Target, the crossover junction endodeoxyribonuclease RuvC from unclassified Candidatus Dependentiae: MSNEARVILGVDPGFVSAGFGVIRLFEKRAELLESGVLAQSSQTTIPARIERFHDFMAEKITTYSVTDLALETPFLGKNAQNFLKLGYLRGVLLLLGQRQGLIIHEFSPREIKLLITGSGRAEKEQVARVLLRLFPSLMMPRKLDATDAVAVALCGLWQLQQKFSLAAR

Starting design, a minibinder of 69 residues: MIVYVQVALNGDDVVDIFSVEGYPSTVHAARGVLRELSDRANRIDAYEFFVDENGESAILDRFEVSTDD

The binder met the target mainly through four strands. Binder V5, Y47, F49 and I59 gathered around target L134, in a nonpolar patch that also included V130, L154 and W158. Binder V7, L9, D12, R43 and D45 lay along the target's T117 to R121 stretch, where a helix gave way to a loop, while binder V14, I17 and S19 faced the target helix bearing Q126, R129 and R133. All structures and outcomes here were computed by a predictive model, not measured.

## Variant 1: F50D

Once F50D was made, the binder was predicted to grip the target far more loosely than the starting design, which remained the incumbent. Binder F50, in strand 3, had only grazed target R29, yet with aspartate there the binder could not be placed reliably. So faint a contact does not explain the loss. The ring may have supported the binder's own fold.

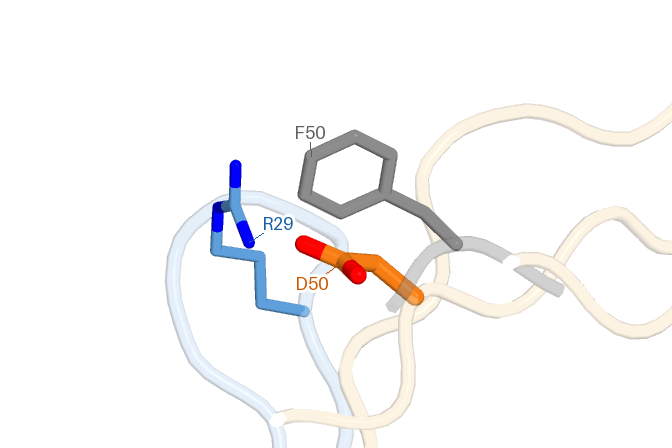
F50D beside target R29, with the old side chain in gray, the new one in orange and the target in blue. In every panel, a dashed line is a polar contact in that particular model; only those that persist from model to model count as bonds in the text.

## Variant 2: F50Q

The F50Q variant was also predicted to bind far less strongly, and was dropped. Where phenylalanine had brushed target R29, glutamine left no dependable model of the complex. Since glutamine is neutral, charge alone could not account for both results at this position. A need for a large nonpolar side chain would fit both.

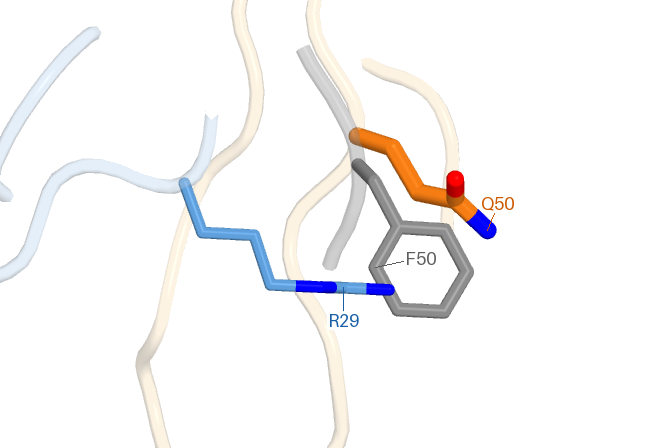
F50Q shown with target R29.

## Variant 3: D45L

The D45L variant's predicted engagement with the target intensified, and it became the incumbent. Binder D45, in strand 3, had formed a hydrogen bond to the backbone of target G118, whereas leucine rested against target T117. Elsewhere, the backbone of binder I17 lost its hydrogen bond to target R133. Nonpolar contact was apparently worth more than these polar links, perhaps because a carboxylate is costly to strip of water and leucine also suits a strand better.

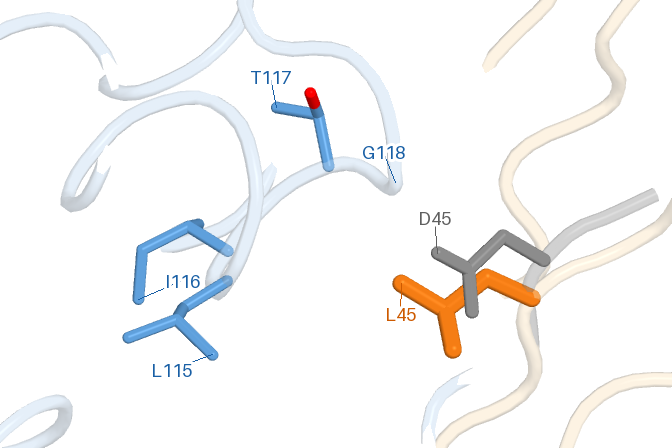
D45L with target L115, I116, T117 and G118.

## Variant 4: V5K

After V5K, the binder showed a loss in computed affinity relative to the incumbent, so valine stayed. Binder V5, in strand 1, had leaned on target R133 and L134. Lysine kept those contacts and added hydrogen bonds to the backbone of both.

The surroundings shifted too. Binder V7 reached target V130, and binder I17 gained packing and a backbone hydrogen bond with target R133 while leaving Q126. Binder S19 lost its bond to target R133, and binder Y47 parted from target V130. The new bonds probably did not repay the cost of putting a positive charge beside an arginine and a nonpolar patch.

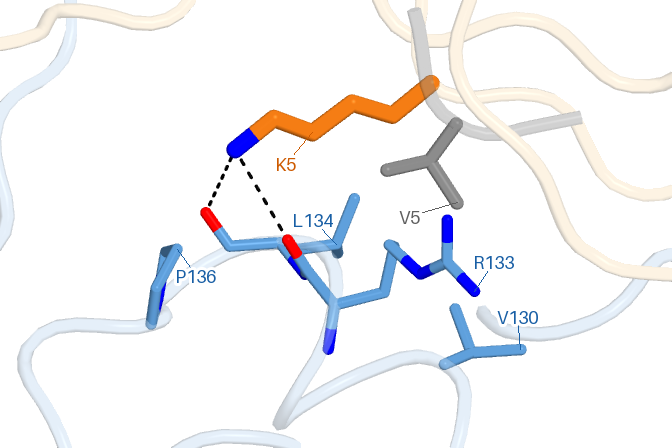
V5K among target V130, R133, L134 and P136.

## Variant 5: Y47R

With Y47R in place, the target was predicted to be engaged far worse than by the incumbent, and the substitution was rejected. Binder Y47, in strand 3, had nestled against target V130, L134 and W158 while hydrogen bonding to the backbone of L115 and I116. The arginine variant had no trustworthy bound arrangement. Arginine can donate hydrogen bonds, but its flexible, charged side chain was presumably a poor replacement for an aromatic ring among nonpolar neighbors.

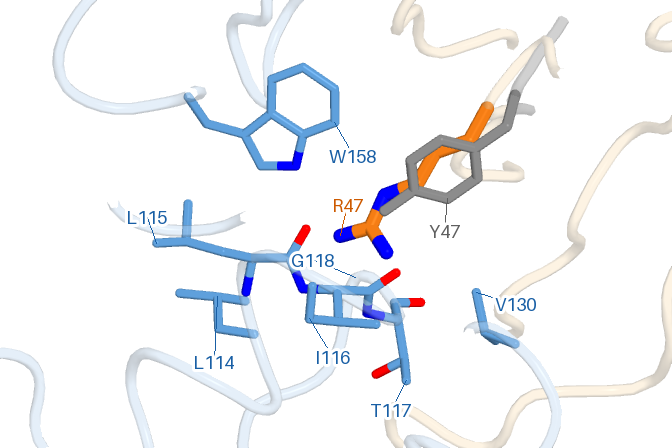
Y47R laid onto the earlier design's pose, with target residues including L115, I116, V130 and W158.

## Variant 6: V14D

Once V14D was made, the modelled binder gripped the target more loosely, leaving the incumbent unchanged. Binder V14, in strand 2, had sat against target Q126, but aspartate found no lasting partner. New contacts from binder V15 to target Q126 and from binder V51 to target P136 did not make up the difference. Lost packing and aspartate's low preference for strands may both have contributed.

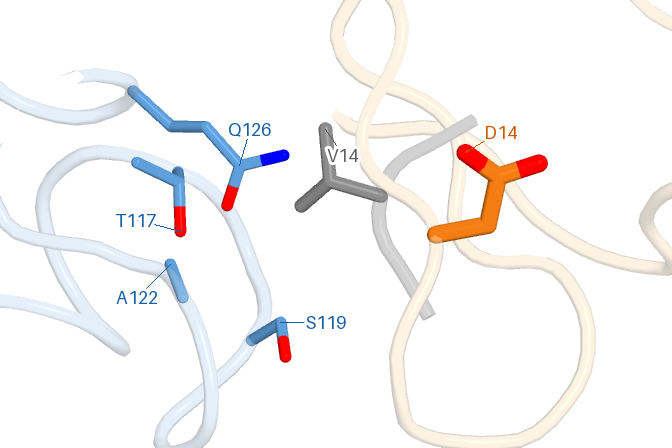
V14D near target T117, S119, A122 and Q126.

## Variant 7: F18L

The F18L variant was expected to bind about as strongly as the incumbent, and did not replace it. Binder position 18, in strand 2, only skimmed target R133 with either side chain. The backbone of binder I17 recovered its hydrogen bond to that arginine, without evident benefit.

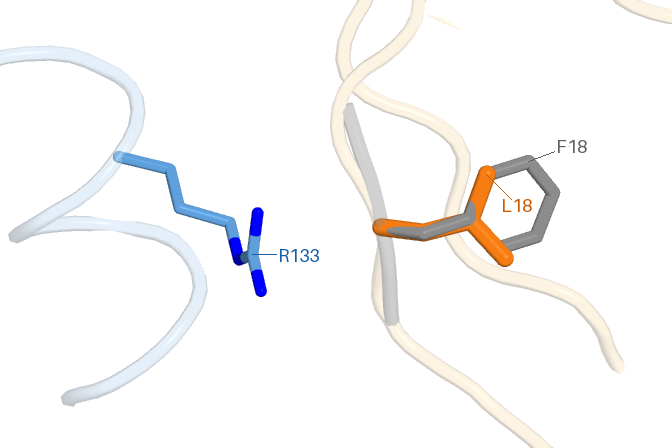
F18L next to target R133.

## Variant 8: F18Y

The F18Y variant's computed engagement with the target remained steady, and the incumbent stood. Tyrosine, like phenylalanine, made only glancing contact with target R133. Its added hydroxyl picked up no hydrogen bond across the interface, consistent with the unchanged result.

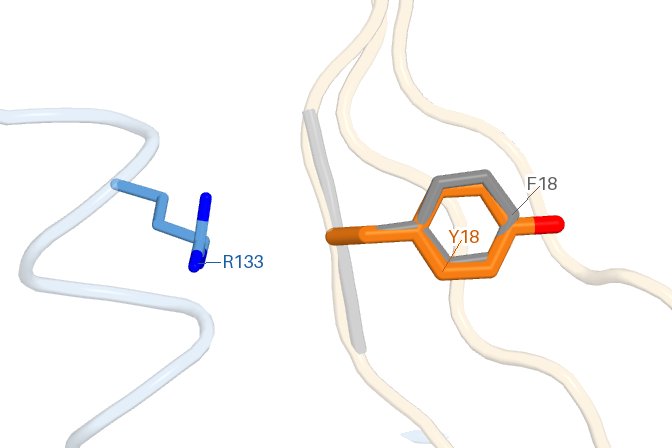
F18Y alongside target R133.

## Variant 9: R43H

After R43H, the binder showed rough parity with the incumbent in predicted affinity, and the substitution was not kept. Binder R43, in strand 3, had reached the backbone of target G118 with a hydrogen bond, while the shorter histidine made no consistent target contact. That bond therefore seemed dispensable, as polar contacts often are when water can replace them.

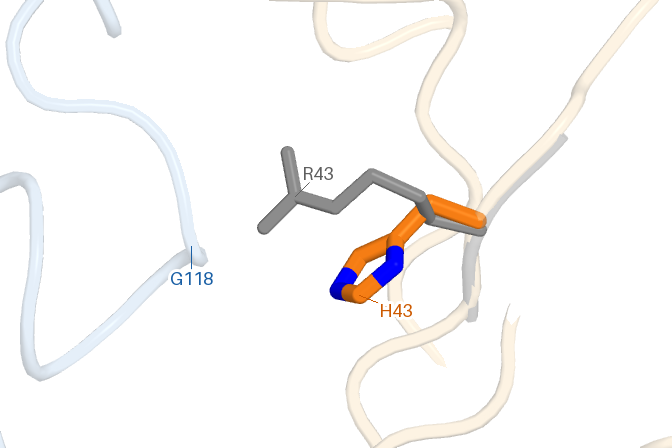
R43H with target G118.

## Variant 10: L9F

With L9F in place, the modelled target was engaged far worse than by the incumbent, so leucine was retained. Binder L9, in strand 1, had lain against target G118 and S119. Phenylalanine kept these contacts and extended to target T117, which binder V7 no longer touched. The larger, rigid ring may have crowded its neighbor away, suggesting little spare room beside this target loop.

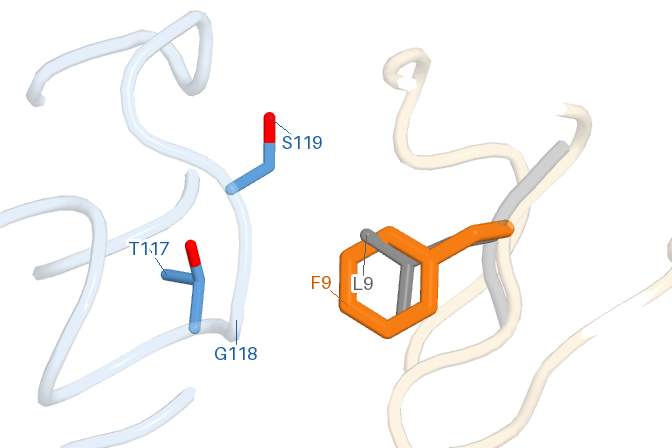
L9F against target T117, G118 and S119.

## Variant 11: R62M

Once R62M was made, the binder was predicted to grip about as tightly as the incumbent, which stayed in place. Binder R62, in strand 4, had hydrogen bonded to the backbone of target L115 and touched W158 and F164. Methionine preserved only the W158 contact. A long, uncharged side chain thus appeared sufficient here.

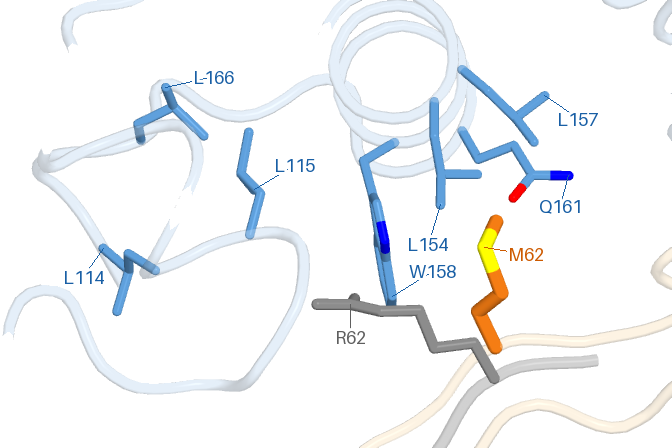
R62M with target residues including L115, L154, W158 and Q161.

## Variant 12: F18M

The F18M variant was computed to bind about as strongly as the incumbent, and was set aside. Flexible methionine had the same marginal contact with target R133 as the ring it replaced. In this background, the position seemed indifferent among the aromatic and aliphatic side chains tried.

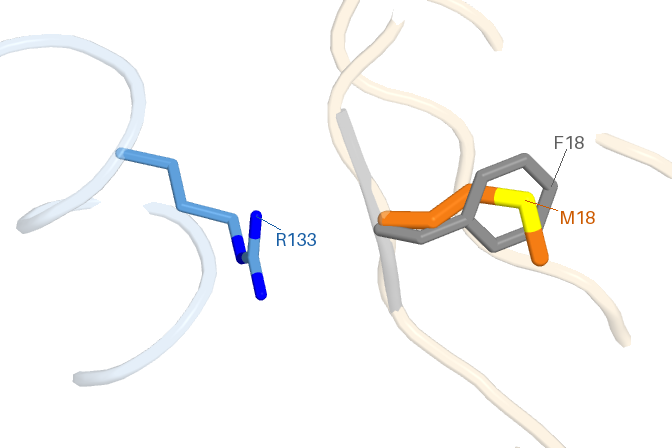
F18M close to target R133.

## Variant 13: F49L

The F49L variant's predicted engagement with the target strengthened, giving a new incumbent that carried D45L and F49L. Binder position 49, in strand 3, pressed against target L134 both before and after, so the contacts alone do not explain the gain. The smaller leucine may have fitted the nonpolar patch more comfortably.

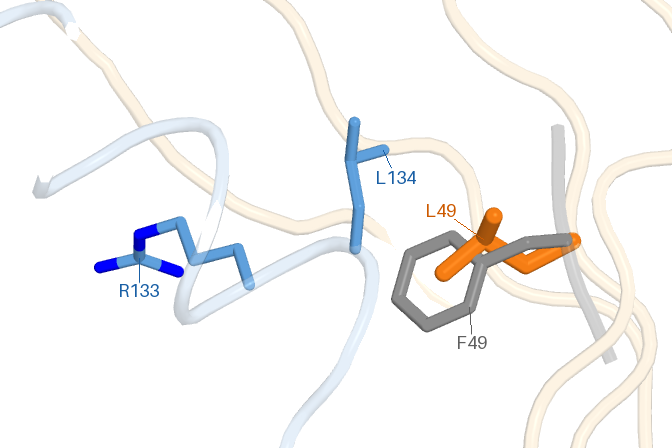
F49L facing target R133 and L134.

## Variant 14: V7K

After V7K, the binder showed a large loss in predicted affinity relative to the incumbent, and the variant was discarded. Binder V7, in strand 1, had been seated against target T117. With lysine, the binder's placement became uncertain. A site suited to a short, branched side chain probably could accommodate neither lysine's length nor its charge.

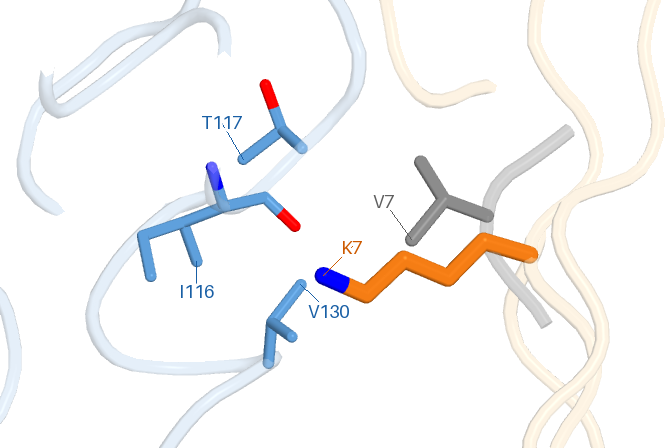
V7K laid onto the earlier design's pose, with target I116, T117 and V130.

## Variant 15: F18L with F49L present

With F18L in place, the target was predicted to be engaged better than by the incumbent, and the substitution was carried forward. Binder L18 still scarcely reached target R133, but binder V7 gained contact with target V130, suggesting an indirect adjustment in packing. The same substitution had been neutral in variant 7, and the backgrounds differed only by F49L. Its benefit therefore appeared to depend on leucine at binder position 49.

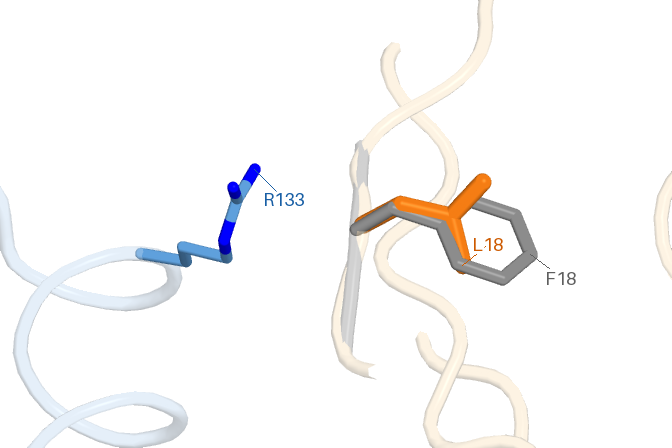
F18L in close-up with target R133.

## Variant 16: S19Y

Once S19Y was made, the binder was expected to grip the target more loosely than the incumbent, so serine remained. Binder S19, in strand 2, had made a hydrogen bond to target R133. Tyrosine lay against that arginine without the bond. A small hydroxyl-bearing residue seemed the better fit, though the effects of added bulk and the lost bond could not be separated.

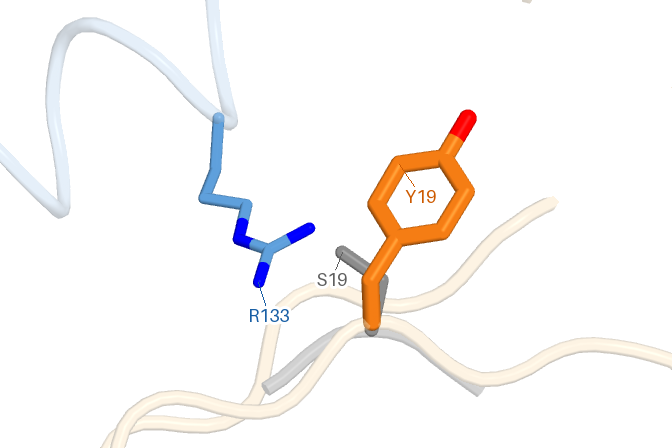
S19Y beside target R133.

## The resulting design

The overall best was variant 15, which combined D45L, F49L and F18L. It had a confidently modelled interface and was predicted to bind far better than the start.

Final sequence: MIVYVQVALNGDDVVDILSVEGYPSTVHAARGVLRELSDRANRILAYELFVDENGESAILDRFEVSTDD

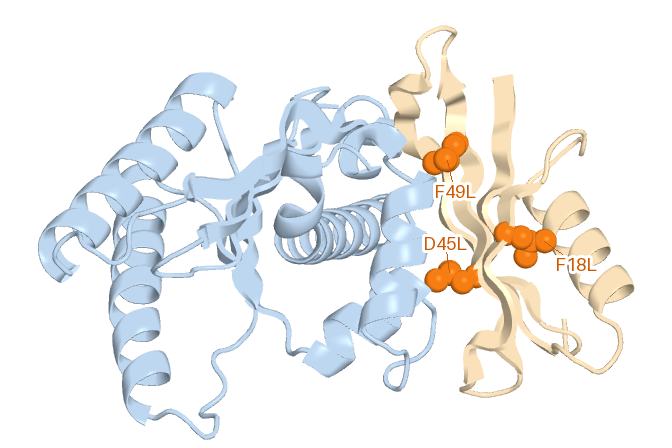
The whole final complex, with the target in pale blue, the binder in pale orange and the side chains changed by F18L, D45L and F49L as orange spheres.

The predictions favored a closely fitted nonpolar face over target T117, V130, L134 and W158. At its center, binder Y47 supplied an aromatic ring and a hydroxyl that reached the target backbone. Around it, the preferred binder residues were compact valines at 5, 7 and 14 and leucines at 9, 45 and 49, with leucine outperforming phenylalanine at both 9 and 49. Binder I17 and I59 also covered the site but were never varied.

Among the binder's polar contacts, the predictions favored a small hydrogen-bonding residue at 19, facing target R133, while the arginines at 43 and 62 could each be replaced. Binder positions with little direct contact also mattered: F50 was best left alone, and leucine at 18 helped once L49 was present. The changes to avoid, on these predictions, were charges at binder positions 5, 7, 14 and 47, bulky rings at 9 and 19, and polar replacements at 50.